# Mutating a nanobody against a DPANN response regulator

The starting design is a 113-residue nanobody (VHH) that the prediction cannot place on its target with any confidence. That target is a response regulator from the DPANN group, possibly just one domain of it.

Target sequence: MEKKDNQQDNKNTFKKEGKAKTAAKKTVLIIEDQDAIAEAERIILQDQYNVHLASDGLEGLKKVRAIRPDAVVLDIMMPHVDGFEVCKQIREDPSLNHVKIVMVTSKNREHDEQKGMGIGADDYIMKPFEPVELLHVLQQMLG

Starting nanobody: QVQLQESGGGLVQAGGSLRLSCAASGNISNLGPMGWYRQAPGKEREFVAAITLRGRTWYADSVKGRFTISRDNAKNTVYLQMNSLKPEDTAVYYCASGGIRYWGQGTQVTVSS

Structure prediction before any mutation:
Amino acid sequence: MEKKDNQQDNKNTFKKEGKAKTAAKKTVLIIEDQDAIAEAERIILQDQYNVHLASDGLEGLKKVRAIRPDAVVLDIMMPHVDGFEVCKQIREDPSLNHVKIVMVTSKNREHDEQKGMGIGADDYIMKPFEPVELLHVLQQMLG
Amino acid sequence: QVQLQESGGGLVQAGGSLRLSCAASGNISNLGPMGWYRQAPGKEREFVAAITLRGRTWYADSVKGRFTISRDNAKNTVYLQMNSLKPEDTAVYYCASGGIRYWGQGTQVTVSS
Repeated sequence: MEKKDNQQDNKNTFKKEGKAKTAAKKTVLIIEDQDAIAEAERIILQDQYNVHLASDGLEGLKKVRAIRPDAVVLDIMMPHVDGFEVCKQIREDPSLNHVKIVMVTSKNREHDEQKGMGIGADDYIMKPFEPVELLHVLQQMLG
Repeated sequence: QVQLQESGGGLVQAGGSLRLSCAASGNISNLGPMGWYRQAPGKEREFVAAITLRGRTWYADSVKGRFTISRDNAKNTVYLQMNSLKPEDTAVYYCASGGIRYWGQGTQVTVSS
């Protein structure tokens, strides 16, 4: 007597799209100079968002203007053009006023958070963070 | 497309308290973070406090410990409780939303003495 209803046919049954999965993916640009961190962030986000990467602030600014993403995940501590300067330039461009900006920084830097909020960042995450925190922040900003 | 309406300003003696409110209407899905900025005569507008949808808060150093920002997401309203007011807090206070893309018309706070 076989039992079954197995789940083997479930081993990878592609689930019909919840609408959250395939219907209208928002675009996120990650601006992060450490490749391993950028790749980890992309892996966290790639199932829910169309993800692009930039490895420094100048590339980030060029890509934000070209892609016009829905959100930017922006590391503060980058050489040469830091995340504050990137955030400032995005907010100085009226055509990018829709872009949501979450800034990412290391530990207990309250003055950096205040500065970011004062120049128009939408939220702030402190490293190290759990994957669900980044997803939660983006879901709250983008819906 | 978002409308912001401040209320609660007025004249108060130094050491007193006021509570400002900012009610948002219109396309509220775009509210995002909300905050308060102020502008005294002859000065540039400066940041006072901000709060995100998830409730994280930031304050300018000059108001920490005296001002408290809060929000009621069900009413789309943000509040600024201002205690221990000083003459230096005299300014027009503006509500902002959407990463500073939407602004109210401002409410005057005047602290005498």

All structures and effects on binding here are computed, so treat them as informed guesses, not measurements. Numbering runs sequentially along each chain, without an antibody scheme. Each round mutates the best design so far, called the reference, and is compared with it.

## Round 1: Arg56 to Asn and Gly98 to Lys

Arg56 to Asn in CDR2 and Gly98 to Lys in CDR3 of the binder: predicted binding is down against the reference. Neither design settles into a reliable position, so there are no contacts to explain the drop. Both mutations are discarded.

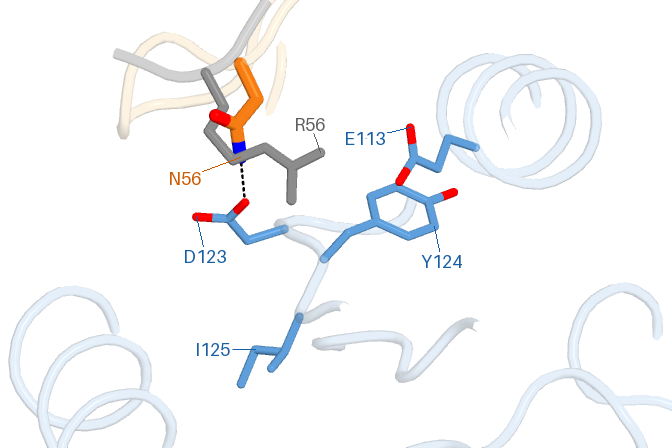
Binder Arg56 to Asn, with the old side chain in gray, the new one in orange, and target Glu113, Asp123, Tyr124 and Ile125 in blue. Each close-up shows one of several predicted models, with close polar atoms joined by dashes; the text follows the consensus of the predictions, so the two can differ.

## Round 2: Arg56 to Gly and Arg101 to Lys

The binder with Arg56 to Gly in CDR2 and Arg101 to Lys in CDR3 should bind less avidly than the reference. One mutation removes a positive side chain and the other shortens one, but with the placement still uncertain, the cause is unclear. The starting design stays.

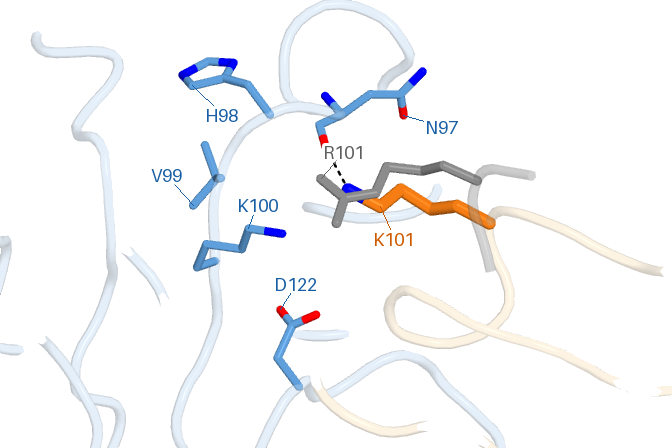
Binder Arg101 to Lys, shown with target Asn97, Val99, Lys100 and Asp122.

## Round 3: Gly32 to Tyr and Ala50 to Val

After Gly32 to Tyr in CDR1 and Ala50 to Val in CDR2, the binder is predicted to hold the target far more tightly than the reference does.

The complex now has a defined arrangement. Binder Val50 rests against target Met117, while binder Tyr32 makes no consistent contact. Valine offers the methionine more hydrophobic surface than alanine, and replacing glycine may stiffen CDR1. Either could matter, and the two go forward together.

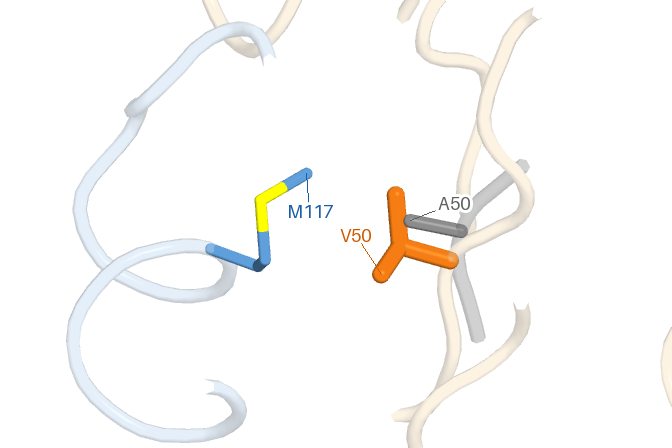
Binder Ala50 to Val, shown with target Met117.

## Round 4: Ile100 to Val and Arg101 to Leu

Once Ile100 to Val and Arg101 to Leu enter the binder's CDR3, the modelled interaction weakens.

Valine keeps the isoleucine's contacts with target Arg91 and Gly120 and adds Ile119. Leucine still touches target Asn97 and avoids the arginine's closeness to the positive Arg91 and Lys100. However, it gives up a salt bridge to target Asp122 and a hydrogen bond to the backbone of target Val99. Those polar losses may outweigh the relief, though the valine could share the blame. Neither is kept.

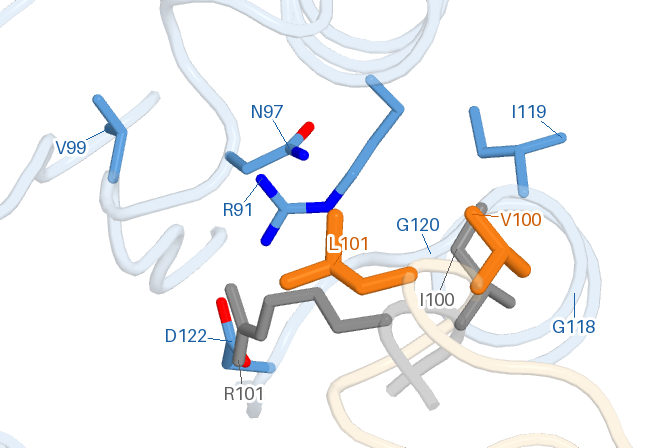
Binder Ile100 to Val and Arg101 to Leu, with target Arg91, Asn97, Val99, Gly120 and Asp122.

## Round 5: Pro33 to Arg

Of the reference and the Pro33 to Arg variant, the better predicted binder is the variant.

This CDR1 proline lies against target Met117 and Asp122. Arginine instead hydrogen bonds to the target backbone at Met117 and Ala121 and runs along Gly120 and Asp122. A long hydrogen bond donor probably suits the backbone carbonyls here. Next door, binder Tyr32 now meets target Asp122 and Asp123, hydrogen bonding to the latter, although binder Arg101 loses its salt bridge to Asp122. Arg33 is kept.

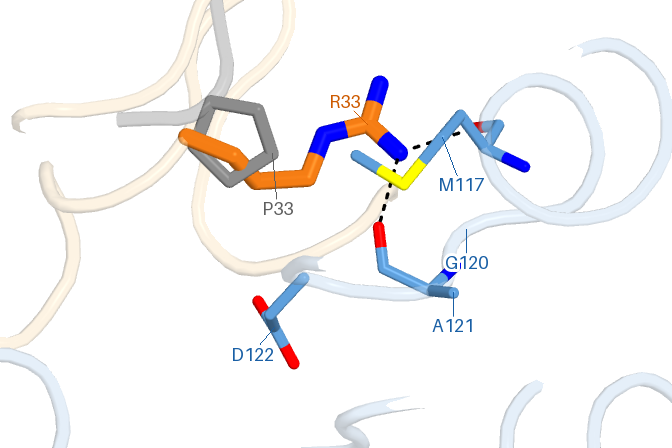
Binder Pro33 to Arg, with target Met117, Gly120, Ala121 and Asp122.

## Round 6: Arg101 to Ala

Arg101 to Ala on the binder: computed binding goes up relative to the reference.

Alanine still touches target Asn97 but loses the hydrogen bond to its backbone. Elsewhere, the backbone of binder Ser29 gains a hydrogen bond to target Lys100, while salt bridges from binder Arg54 to target Glu133 and binder Lys64 to target Glu110 disappear. The contacts alone don't explain the gain. Possibly a small neutral residue sits more easily near target Arg91 and Lys100. Ala101 joins the reference.

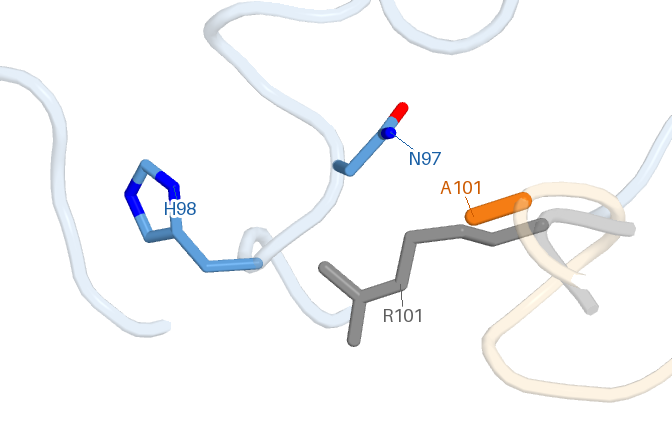
Binder Arg101 to Ala, with target Asn97 and His98.

## Round 7: Tyr32 to Trp

The binder with Tyr32 to Trp is expected to bind less avidly than the reference.

Both rings contact target Asp122, Asp123, Gln140 and Met141 and hydrogen bond to Asp123. Tryptophan even adds a bond to the Asp122 backbone, and binder Arg54 regains its salt bridge with target Glu133. Nothing in these contacts accounts for the loss, though the larger ring may fit less comfortably. Tyr32 stays.

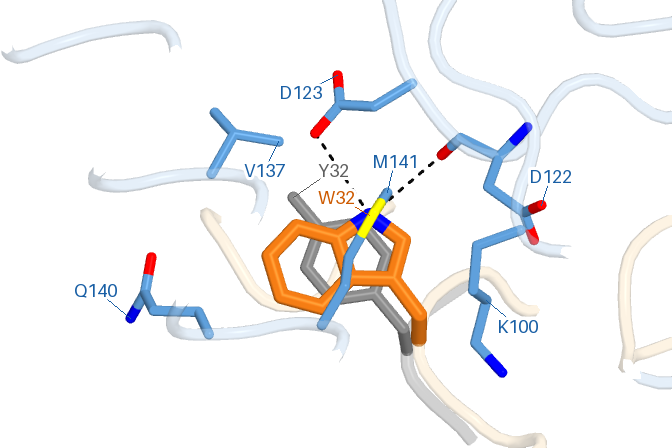
Binder Tyr32 to Trp, with target Asp122, Asp123, Gln140 and Met141.

## Round 8: Arg54 to Ser and Arg56 to Met

After Arg54 to Ser and Arg56 to Met in CDR2, the binder's predicted grip is far looser than the reference's.

In the reference, binder Arg54 leans on target Gln140, while binder Arg56 forms salt bridges with target Glu113 and Asp123 and a hydrogen bond to the Tyr124 backbone. The variant can no longer be placed reliably. Methionine cannot pair with those carboxylates, which is a plausible cause, but the mutations are not tested separately. Both are dropped.

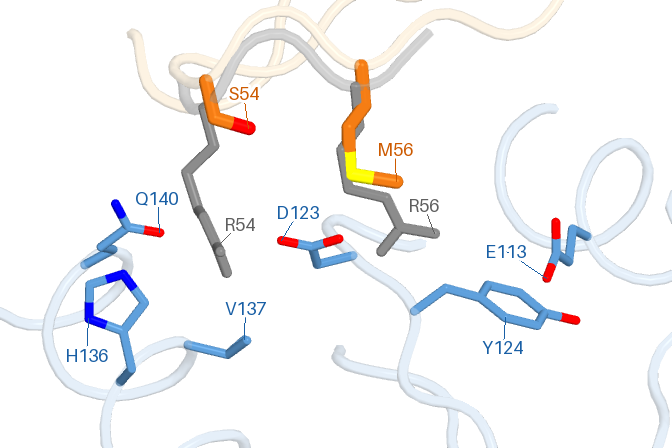
Binder Arg54 to Ser and Arg56 to Met, with target Glu113, Asp123, Tyr124 and Gln140.

## Round 9: Ile28 to Thr

Once Ile28 to Thr is introduced in CDR1, the computed interaction stays about the same. Neither side chain has a lasting contact with the target, which probably explains why a hydrophobic-to-polar swap matters so little. The reference keeps Ile28.

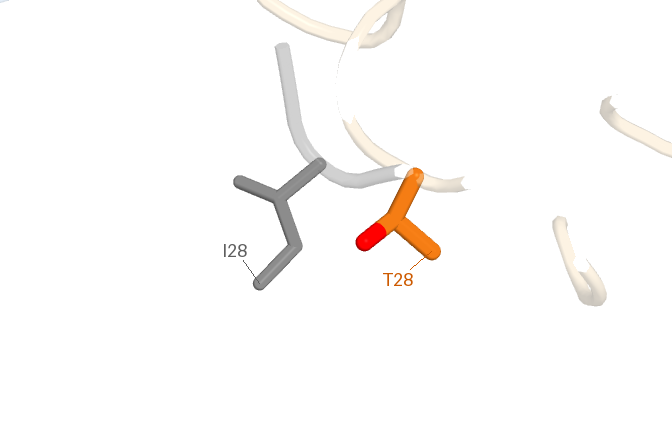
Binder Ile28 to Thr, with no target residue near enough to draw.

## Round 10: Arg54 to Ile and Tyr59 to His

Between the reference and the CDR2 variant with Arg54 to Ile and Tyr59 to His, neither is clearly the better predicted binder.

Isoleucine rests on target Gln140 as arginine does. Binder Tyr59 only grazes target Gln114, whereas His59 hydrogen bonds to it through its own backbone. Binder Asp61 also bonds to Gln114, and binder Lys64 pairs with target Glu110, with no net benefit. Neither mutation is kept, but the tie suggests that charge at position 54 is dispensable, pointing toward Arg56 as the larger loss in round 8.

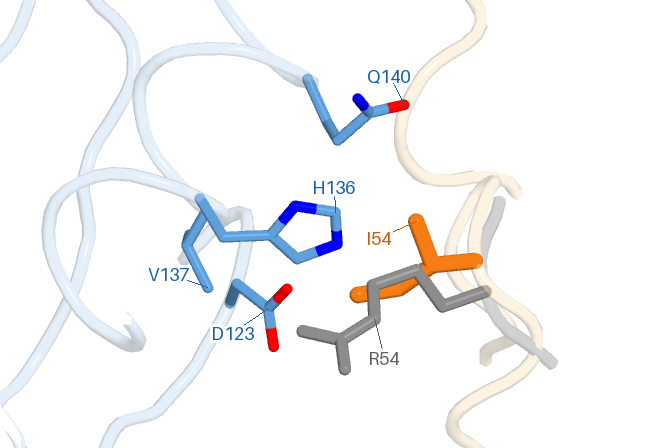
Binder Arg54 to Ile, with target Asp123, His136, Val137 and Gln140.

## Round 11: Arg33 to Trp

Arg33 to Trp on the binder: predicted binding falls far below the reference. Arginine's hydrogen bonds to the target backbone at Met117 and Ala121 give way to a complex with no dependable arrangement. A rigid, bulky indole probably cannot follow arginine's path across target Gly120 and Asp122. Arg33 stays.

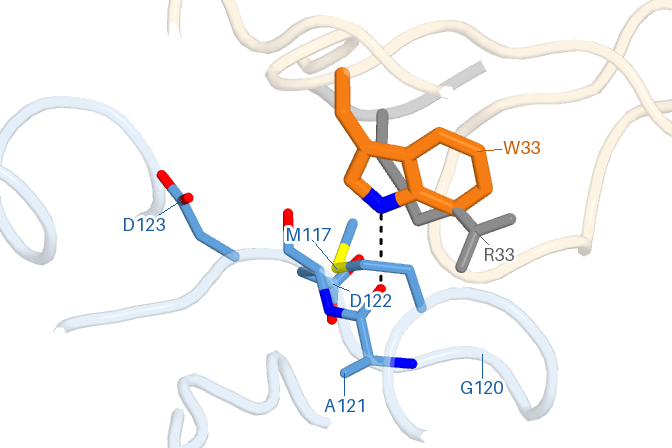
Binder Arg33 to Trp, with target Met117, Gly120, Ala121 and Asp122.

## Round 12: Tyr32 to Gly and Arg33 to Ser

With Tyr32 to Gly and Arg33 to Ser, the binder is expected to bind far less avidly than the reference.

Glycine merely brushes target Lys100 and Asp122, giving up the ring's contacts with Asp123, Gln140 and Met141. Serine keeps a hydrogen bond to the target's Ala121 backbone and also bonds to Asp122, but loses Met117 and Gly120. New contacts from binder Thr52 and Arg54 to target Asp123, and from binder Leu53 to target Met141, don't compensate. The trimmed CDR1 likely covers too little surface, and the pair is discarded.

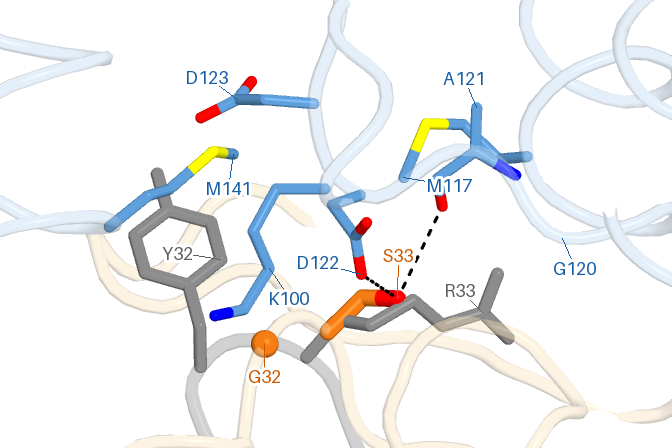
Binder Tyr32 to Gly and Arg33 to Ser, with target Lys100, Met117, Ala121, Asp122 and Asp123.

## Round 13: Ala101 to Ser

After Ala101 to Ser, the modelled binder holds on about as tightly as the reference does. Serine keeps the contact with target Asn97 and adds a hydrogen bond to its backbone, while binder Arg54 pairs with target Glu133. The tie suggests that small size matters more here than that hydrogen bond. Ala101 remains.

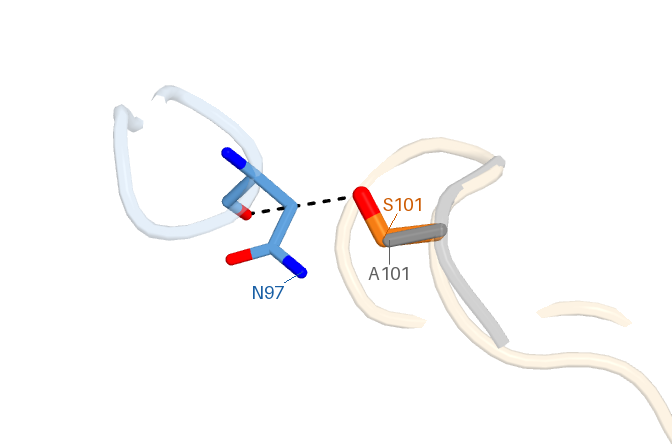
Binder Ala101 to Ser, with target Asn97.

## Round 14: Arg33 to Pro

Once Arg33 to Pro restores the starting residue, the predicted interaction weakens sharply.

Proline retains only the contact with target Asp122 and cannot donate hydrogen bonds to the Met117 and Ala121 backbone. Binder Tyr32 also loses its contact with target Asp122 and its bond to Asp123, and binder Ser29 loses its bond to target Lys100. This largely mirrors round 5 and suggests that Arg33 helps position the rest of CDR1. The arginine stays.

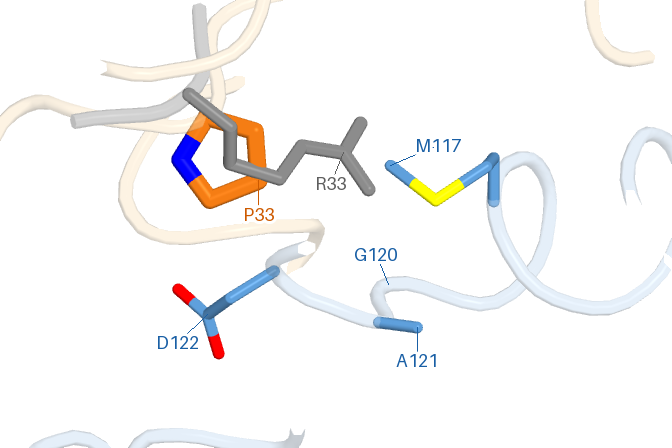
Binder Arg33 to Pro, with target Met117, Gly120, Ala121 and Asp122.

## Round 15: Gly99 to Asp

Of the reference and the binder with Gly99 to Asp in CDR3, the reference is predicted to bind far better.

Glycine lightly touches target Arg91, Gly120 and Asp122, whereas aspartate sits against Arg91 and Asn97. Contacts appear elsewhere, including binder Asp61 with target Gln114 and binder Lys64 with target Glu110, so the contacts offer no simple explanation. The loop may need glycine's flexibility, or the new acid may be repelled by target Asp122. The mutation is dropped.

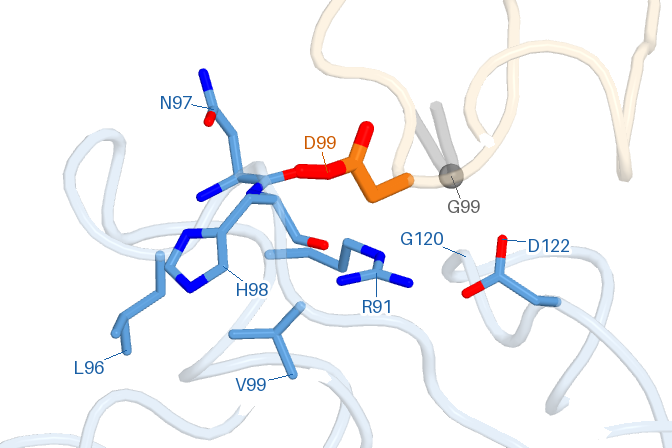
Binder Gly99 to Asp, with target Arg91, Asn97, Gly120 and Asp122.

## Round 16: Gly99 to Glu

Gly99 to Glu on the binder: computed binding is far down on the reference.

Glutamate reaches target Arg91, but binder Tyr37, Ile100 and Ala101 lose touch with target Gly118, Gly120 and Asn97, respectively. CDR2 picks up contacts with target Asp123, Tyr124 and Glu133, as if the binder were tipping away from CDR3. Since only acids are tried here, bulk and charge can't be told apart. Binder Gly99 stays.

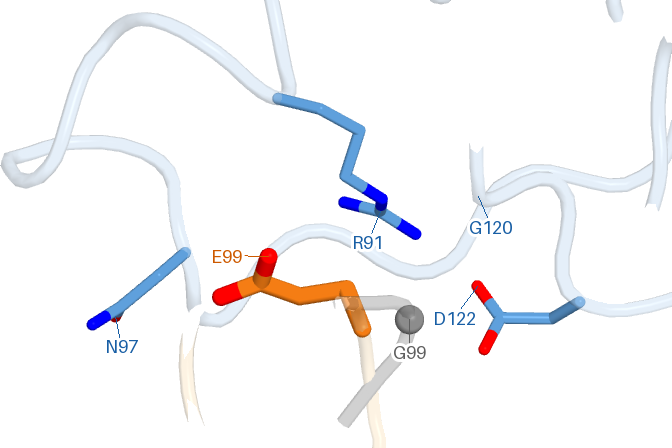
Binder Gly99 to Glu, with target Arg91, Asn97, Gly120 and Asp122.

## Round 17: Thr52 to Asn and Thr57 to Lys

The binder with Thr52 to Asn and Thr57 to Lys in CDR2 is expected to bind more avidly than the reference.

Binder Thr52 only skims target Met117, Asp122 and Asp123, while asparagine hydrogen bonds to Asp123 and the Asp122 backbone. Position 57 has no stable target contact before or after. Binder Lys64 regains its salt bridge with target Glu110, and binder Ile100 leaves target Gly120. The amide is the more visible explanation, but lysine's charge could also help near this acidic surface. Both are kept.

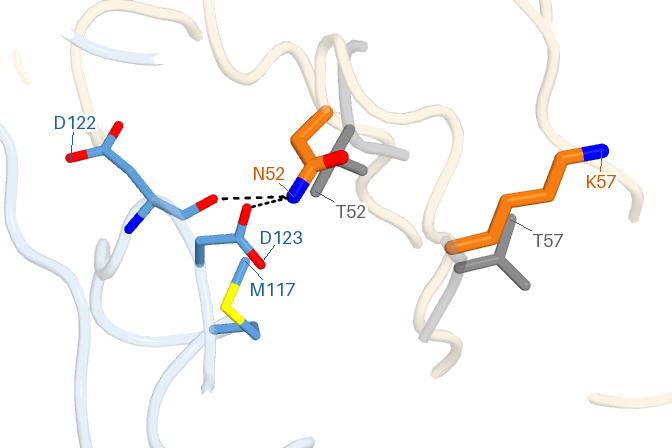
Binder Thr52 to Asn and Thr57 to Lys, with target Met117, Asp122 and Asp123.

## The resulting design

The best design overall is the round 17 variant, which carries Gly32 to Tyr, Pro33 to Arg, Ala50 to Val, Thr52 to Asn, Thr57 to Lys and Arg101 to Ala. It is predicted to bind far better than the start, with a confidently modelled interface.

Final nanobody: QVQLQESGGGLVQAGGSLRLSCAASGNISNLYRMGWYRQAPGKEREFVAVINLRGRKWYADSVKGRFTISRDNAKNTVYLQMNSLKPEDTAVYYCASGGIAYWGQGTQVTVSS

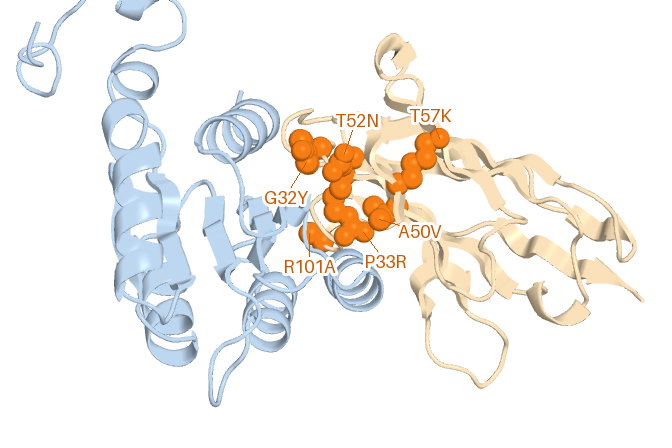
The whole final complex, with the target in pale blue, the binder in pale orange and side chains that differ from the start as orange spheres.

## What this target wants from a binder

The predictions favor hydrogen bond donors along the target stretch from Met117 to Asp123. The clearest case is binder Arg33, which reaches the target backbone. Binder Tyr32 adds an aromatic ring against target Gln140 and Met141, Asn52 offers an amide to target Asp122 and Asp123, and Arg56 brings positive charge to target Glu113 and Asp123.

Hydrophobic and aromatic side chains complete the modelled site. Binder Val50 and Trp58 cover target Met117, and framework Tyr37 and Phe47 cover target Gly118, though of these only position 50 is varied. In CDR3, the predictions favor glycine at 99 and a small neutral residue at 101. Binder positions 28, 54 and 59 look more tolerant.

They argue against acids at binder position 99, tryptophan at 32 or 33, proline at 33, shrinking 32 and 33 together, and removing both Arg54 and Arg56 from the loop that faces the target's acidic patch.